The target is an NlpC/P60 family protein from Gammaproteobacteria.

Target sequence: MITKETLEDSLDTHISDHCEQGMTADNLNHCAHYVSHELGYEFGYQCGNQTDSAGEGSTIRVQEVFARCPEVGLWADKPAALKKCLAFITKKTNVDLKRRVMSNVPRKHIGIFCDGHIYHYSNSRDKVVKQTPDQFSRHYSGTGYAVFYGKFVTT

Starting minibinder sequence: PKKFTLEQIEKMFKRHPGYFDKSMTKLLMRQLRAKGLGEFTEEQIEEVLALYVDDFPDDLYDQ

Here is the predicted structure of the unmutated complex.
């Protein structure tokens, strides 16, 4: 089980500290990539192989993690007792909660919520940072964005 | 809706080297040129971006 101590220890680290398989170039989008290593999500991908449907330079995508959460919802509807979960931000119109689908449209981001903070990989800063949920909700400045929660993927 | 030429789009990517280095910019521009359009809407640019990225700069389209 992920702990606050493990997440705090990841702060200011580069994706190369998390991925030994070589998918560490700064020009790659790593928000879901970081989450996959921290939580042990593979979903049939291997970072170093770049195989099959994912194409050149591919890594696990935000919408793929979203689709695998056993429960998703708007952040405003998150149970208060849920102290550890995934956090996502994208346009409300990009998400179908009943089908548990996030469309593959850019401007989507993911982090790990633990005890009041969301730990996420900043693609602009190329390192792990943390924010409160309120700070995370302002990751995109346009209208129509919302934060969503997702329970951790478990077996 | 705003439309952008290939030259404008390439400049937009180059202003954000932390998201789009030289190699990624070259790849994206190849994909855009293959569409055969003279100008692109944000939606059309984002169809190409969706092949490779989840997150990108909030101010990408600011001139």

All structures and binding effects described here are computed, and none has been tested experimentally.

The first variant is Leu49Val/Asp54Asn. The binder's Leu49, in helix 3, grazes target Pro106, while its loop residue Asp54 forms salt bridges with target Arg61 and Lys108. Predicted affinity is far lower than for the start, and no reliable bound pose emerges. Removing a negative charge between two basic residues is a likely cause, though the mutations are not tested separately.

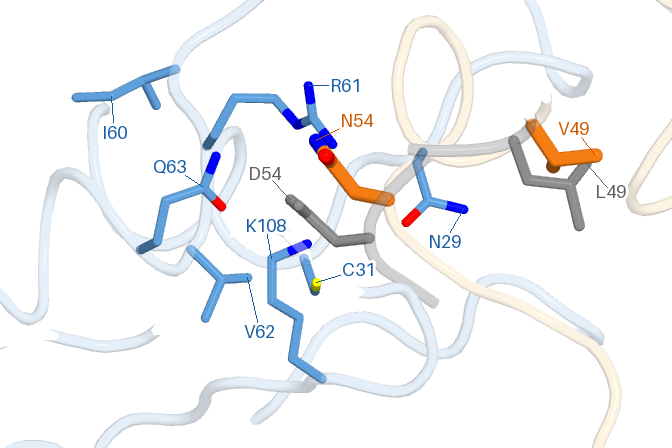
Leu49Val/Asp54Asn on the starting pose near target Arg61, Val62 and Lys108, with old side chains gray, new ones orange and target residues blue. Dashes in these pictures mark polar contacts in a single prediction; a bond that most other predictions lack is treated as absent in the text.

Asp21Tyr/Asp55Gln changes two binder loop residues: Asp21 hydrogen-bonds to target Asn27, and Asp55 to target Asn123, His139 and Tyr140. The pair is predicted to be very harmful. The binder cannot be placed with confidence, perhaps because the longer, neutral glutamine fits that polar network poorly.

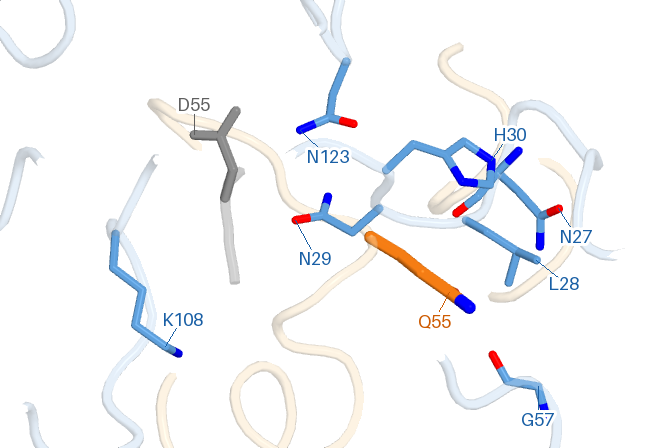
Asp55Gln on the starting pose, near target Asn29, Lys108 and Asn123.

Asp21Ser/Leu27Phe shortens the side chain bonded to target Asn27 and enlarges a helix 2 residue with no lasting target contact. It is predicted to be harmless but no improvement, so the start remains the running best. Ser21 now rests against target Asp26 and Phe27 against target Glu56, which may offset the lost hydrogen bond.

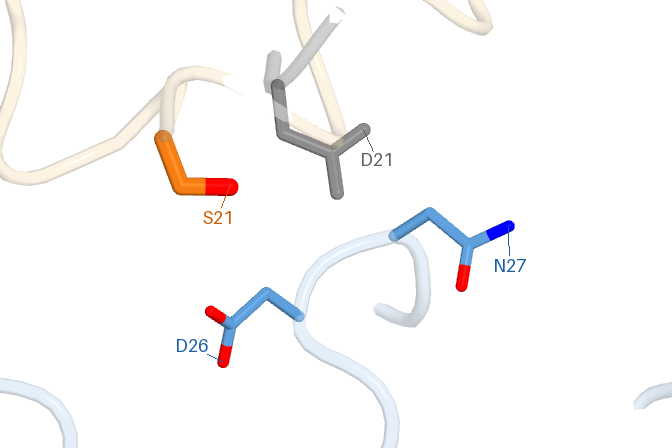
Asp21Ser beside target Asp26 and Asn27.

In Tyr19Leu/Ala50Asp, the loop tyrosine being replaced lies against target Asn123 and Ser124. The helix 3 alanine nestles against target Asn104 and Pro106, with backbone hydrogen bonds to target Arg61 and Asn104. Predicted affinity is much lower, with no dependable pose. A charged group may be hard to bury where a methyl group sat, and losing the ring could add to the cost.

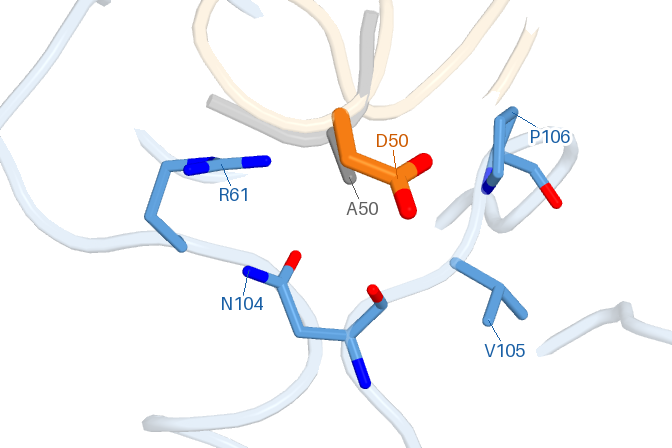
Ala50Asp among target Arg61, Asn104, Val105 and Pro106.

Ala50Leu/Asp54Thr enlarges that same alanine and replaces the aspartate bridging target Arg61 and Lys108. This is predicted to be severely harmful. No convincing complex forms in the model; crowding at binder position 50, lost charge at 54, or both could explain it.

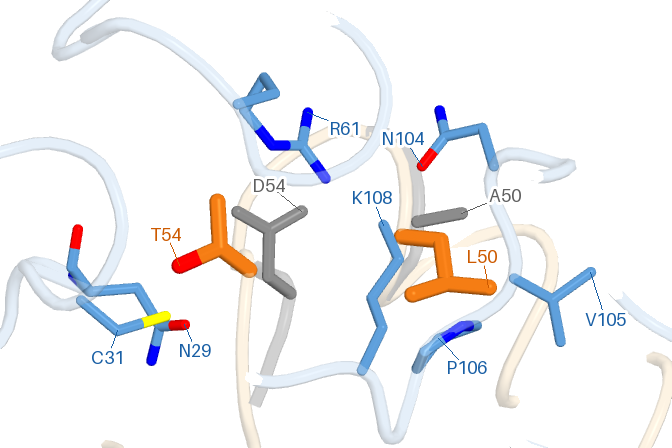
Ala50Leu/Asp54Thr on the starting pose, near target Arg61, Asn104, Pro106 and Lys108.

Asp21Ser/Asp58Asn removes two loop charges. Binder Asp21 bonds to target Asn27, while Asp58 makes a salt bridge with target Arg107 and contacts target Tyr140 and Ser141. Predicted affinity is higher, and this variant becomes the running best. Ser21 only brushes the target, and Asn58 trades the salt bridge for a hydrogen bond to the backbone of target His139. Binder Glu46 now pairs with target Arg107, which may compensate.

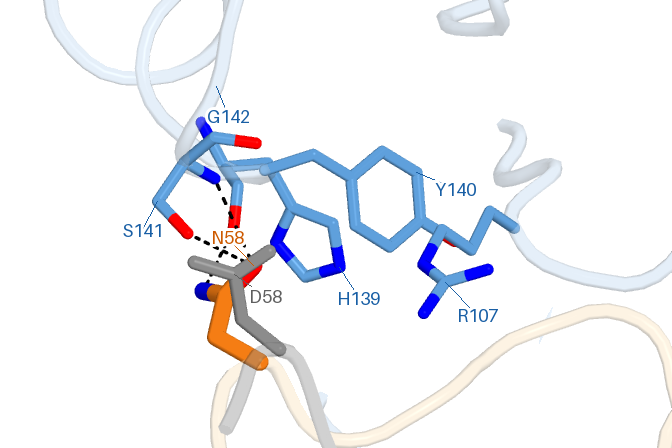
Asp58Asn beside target Arg107, His139, Tyr140 and Ser141.

Built on this design, Leu49Phe/Asn58Gly alters the light contact with target Pro106 and removes the side chain bonded to target His139 and Ser141. The result is a far lower predicted affinity. Phe49 settles against the proline, but Gly58 only skims target Arg107 and Ser141. Lost hydrogen bonds and a floppier loop probably outweigh any added packing.

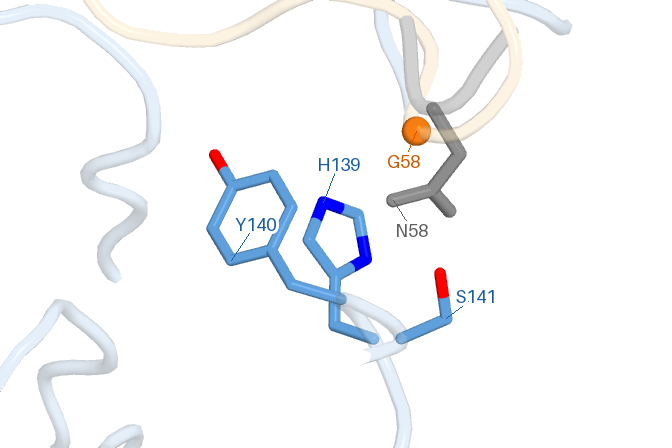
Asn58Gly next to target His139, Tyr140 and Ser141.

Ala50Leu/Leu51Gln changes neighbors in helix 3, both of which hydrogen-bond to target Arg61 through their backbones. The combination is predicted to be very harmful, leaving no trustworthy pose. Both variants containing Leu50 behave this way, which suggests limited room there, although neither isolates it.

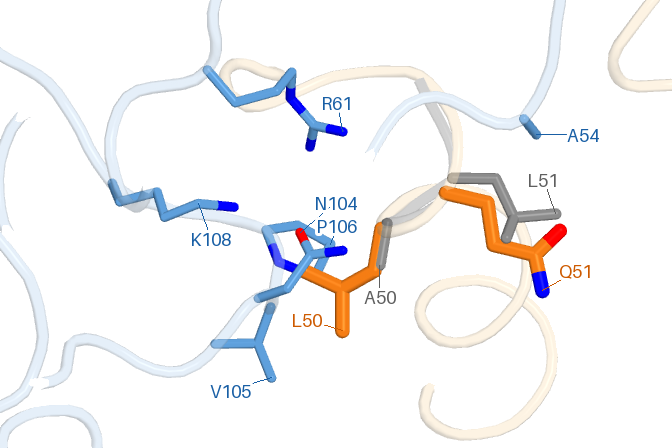
Ala50Leu/Leu51Gln on the running best's pose, near target Arg61, Asn104 and Pro106.

Glu46Asp/Leu49Trp also lies in helix 3. Binder Glu46 leans on target Pro106 and pairs with target Arg107, and Leu49 just reaches the same proline. Predicted affinity is much lower, and the binder's placement becomes uncertain. The shorter acid may fall short of the arginine, or tryptophan may be too bulky.

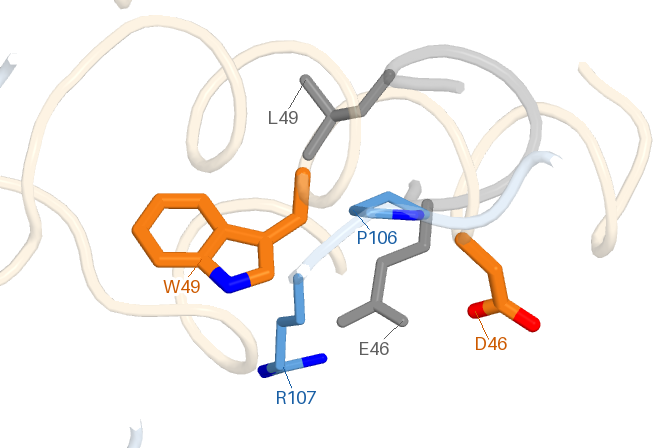
Glu46Asp/Leu49Trp on the running best's pose, beside target Pro106 and Arg107.

Leu49Phe/Ala50Pro replaces two residues facing target Pro106, including the alanine bonded to target Arg61 and Asn104. It is predicted to be harmful. Phe49 gains packing against the target proline, but binder Glu46 loses it, and Pro50 lacks the alanine's backbone hydrogen bonds. Proline often distorts helices, so a shift in helix 3 is plausible.

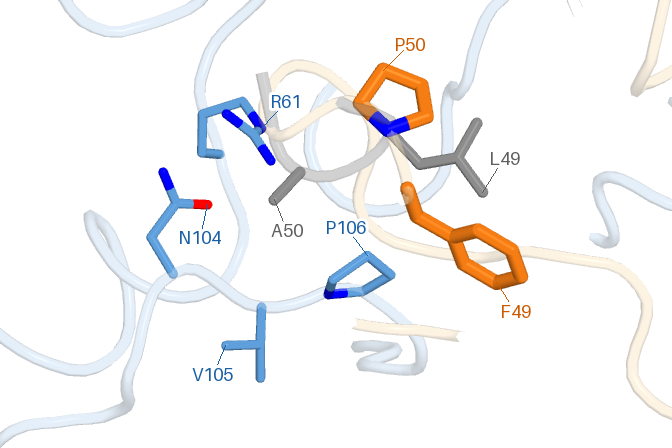
Leu49Phe/Ala50Pro with target Arg61, Asn104, Val105 and Pro106.

Leu51Gln/Asp54Trp changes two partners of target Arg61, one bonded through its backbone and the other through its charge. Predicted affinity is far lower, with no credible pose. Tryptophan cannot make the aspartate's salt bridges and probably overfills the site. Asparagine, threonine and tryptophan all accompany large predicted losses here, pointing to a need for the acid.

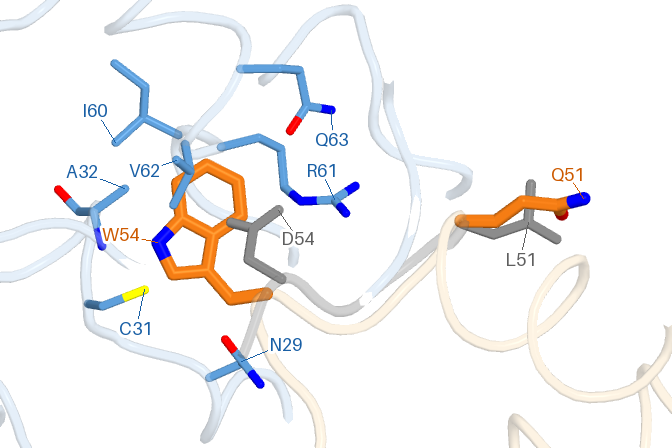
Leu51Gln/Asp54Trp on the running best's pose, near target Asn29, Cys31, Arg61 and Val62.

Tyr19Ala/Leu51Asn removes the ring lying against target Asn123 and Ser124 and swaps the leucine whose backbone bonds to target Arg61. Together they are predicted to be harmful. Ala19 makes no persistent contact, Asn51 only grazes the arginine, and binder Glu46 loses its salt bridge, so the cost may be spread over several sites.

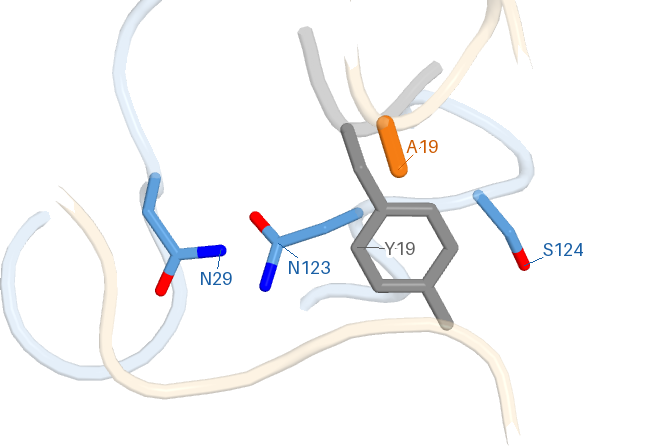
Tyr19Ala near target Asn29, Asn123 and Ser124.

Val53Phe/Asn58Asp enlarges a loop valine that touches target Asn29 and Arg61, and restores the acid where asparagine bonds to target His139 and Ser141. Predicted affinity is lower. Phe53 keeps the valine's contacts and Asp58 regains the salt bridge to target Arg107, but its bond to target His139 is gone and binder Ala50 no longer packs against target Asn104. These exchanges do not clearly explain the decline.

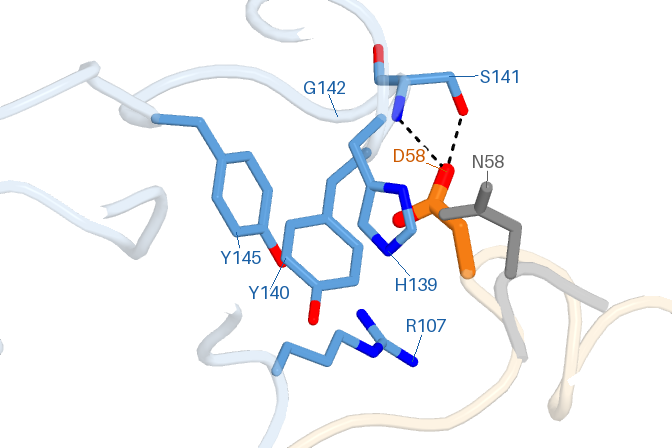
Asn58Asp among target Arg107, His139, Tyr140 and Ser141.

Val53Phe/Phe56Ile combines the same mutation beside target Asn29 with replacement of a loop phenylalanine resting on target Pro106 and Arg107. The pair is predicted to be helpful, and both mutations join the running best. Ile56 keeps that packing and adds a backbone-to-backbone hydrogen bond with the proline. Binder Ala50 also reaches target Val105, though Asn58 loses a hydrogen bond to target Ser141. The smaller isoleucine may let the loop sit closer, but its effect cannot be separated from that of Phe53.

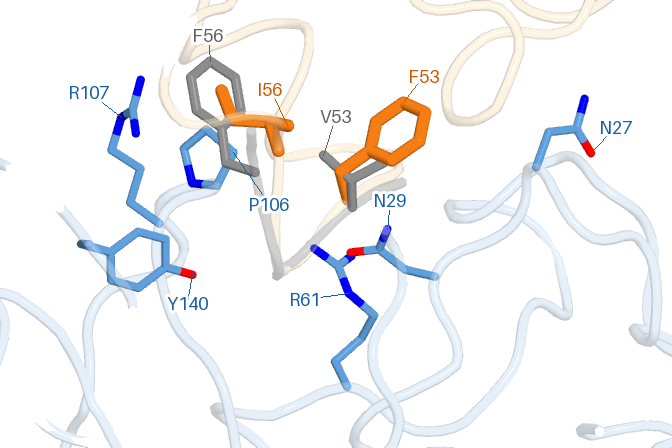
Val53Phe/Phe56Ile with target Asn29, Arg61, Pro106 and Arg107.

Tyr52Leu/Tyr61Gly removes two binder rings, one in helix 3 against target Ser53 and Ala54, the other in a loop brushing target Arg107. This variant has lower predicted affinity. Leu52 only skims target Arg61, Gly61 has no stable contact, and binder Tyr19 loses its packing too. The tyrosines may help hold the binder in position.

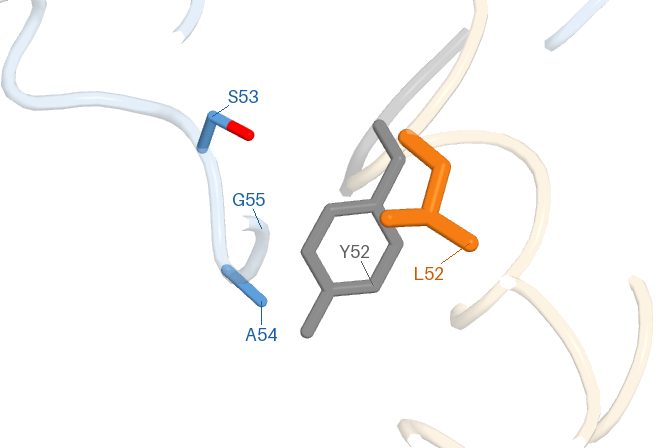
Tyr52Leu beside target Ser53, Ala54 and Gly55.

Ser21Asp/Asn58Asp restores two starting residues, where serine touches target Asn27 and asparagine bonds to the backbones of target His139 and Ser141. Predicted affinity is higher, making this the running best. Asp21 again hydrogen-bonds to target Asn27, which binder Met24 now touches too, and Asp58 joins binder Glu46 in pairing with target Arg107. The opposite swap is predicted to be helpful in the starting design, so the preference may depend on binder positions 53 and 56.

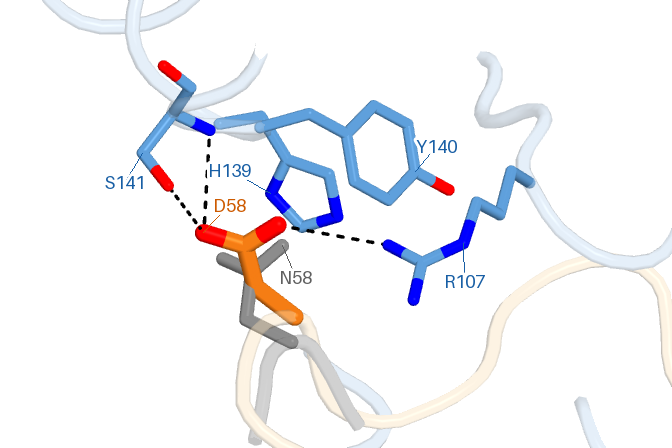
Asn58Asp with target Arg107, His139, Tyr140 and Ser141.

This variant is the best overall. It differs from the start only by Val53Phe/Phe56Ile, and has a much higher predicted affinity and a confidently modeled interface.

Final sequence: PKKFTLEQIEKMFKRHPGYFDKSMTKLLMRQLRAKGLGEFTEEQIEEVLALYFDDIPDDLYDQ

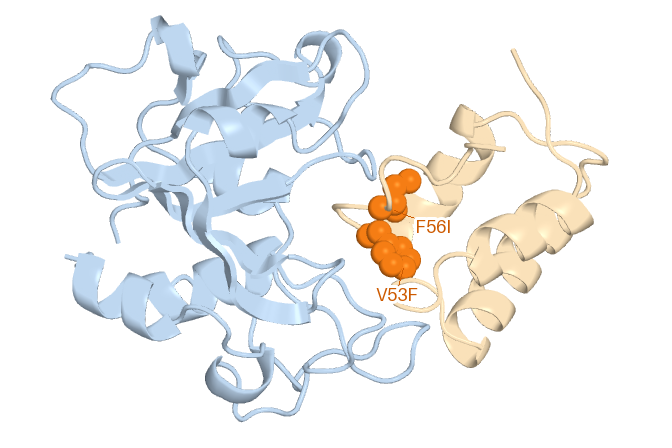
The whole final complex, with the target pale blue, the binder pale orange and the Val53Phe/Phe56Ile side chains as orange spheres.

Against this target, the predictions favor an acidic binder loop, although paired mutations make each single-position preference an inference. Binder Asp54 sits between target Arg61 and Lys108, and Asp55 bonds to target Asn123, His139 and Tyr140. Flanking them, the hydrophobic Phe53 and Ile56 are favored as a pair. Binder position 58 suits a short hydrogen-bonding side chain, and with that pair present, aspartates at both 21 and 58 are preferred. Support comes from a small Ala50 against target Asn104 to Pro106, a Glu46 long enough to reach target Arg107, and tyrosines at binder positions 19 and 52. The predictions argue against removing the acid at binder position 54 or 55, placing glycine at 58 or a large aromatic at 49, making 51 polar, or putting anything bulky, charged or helix-breaking at 50.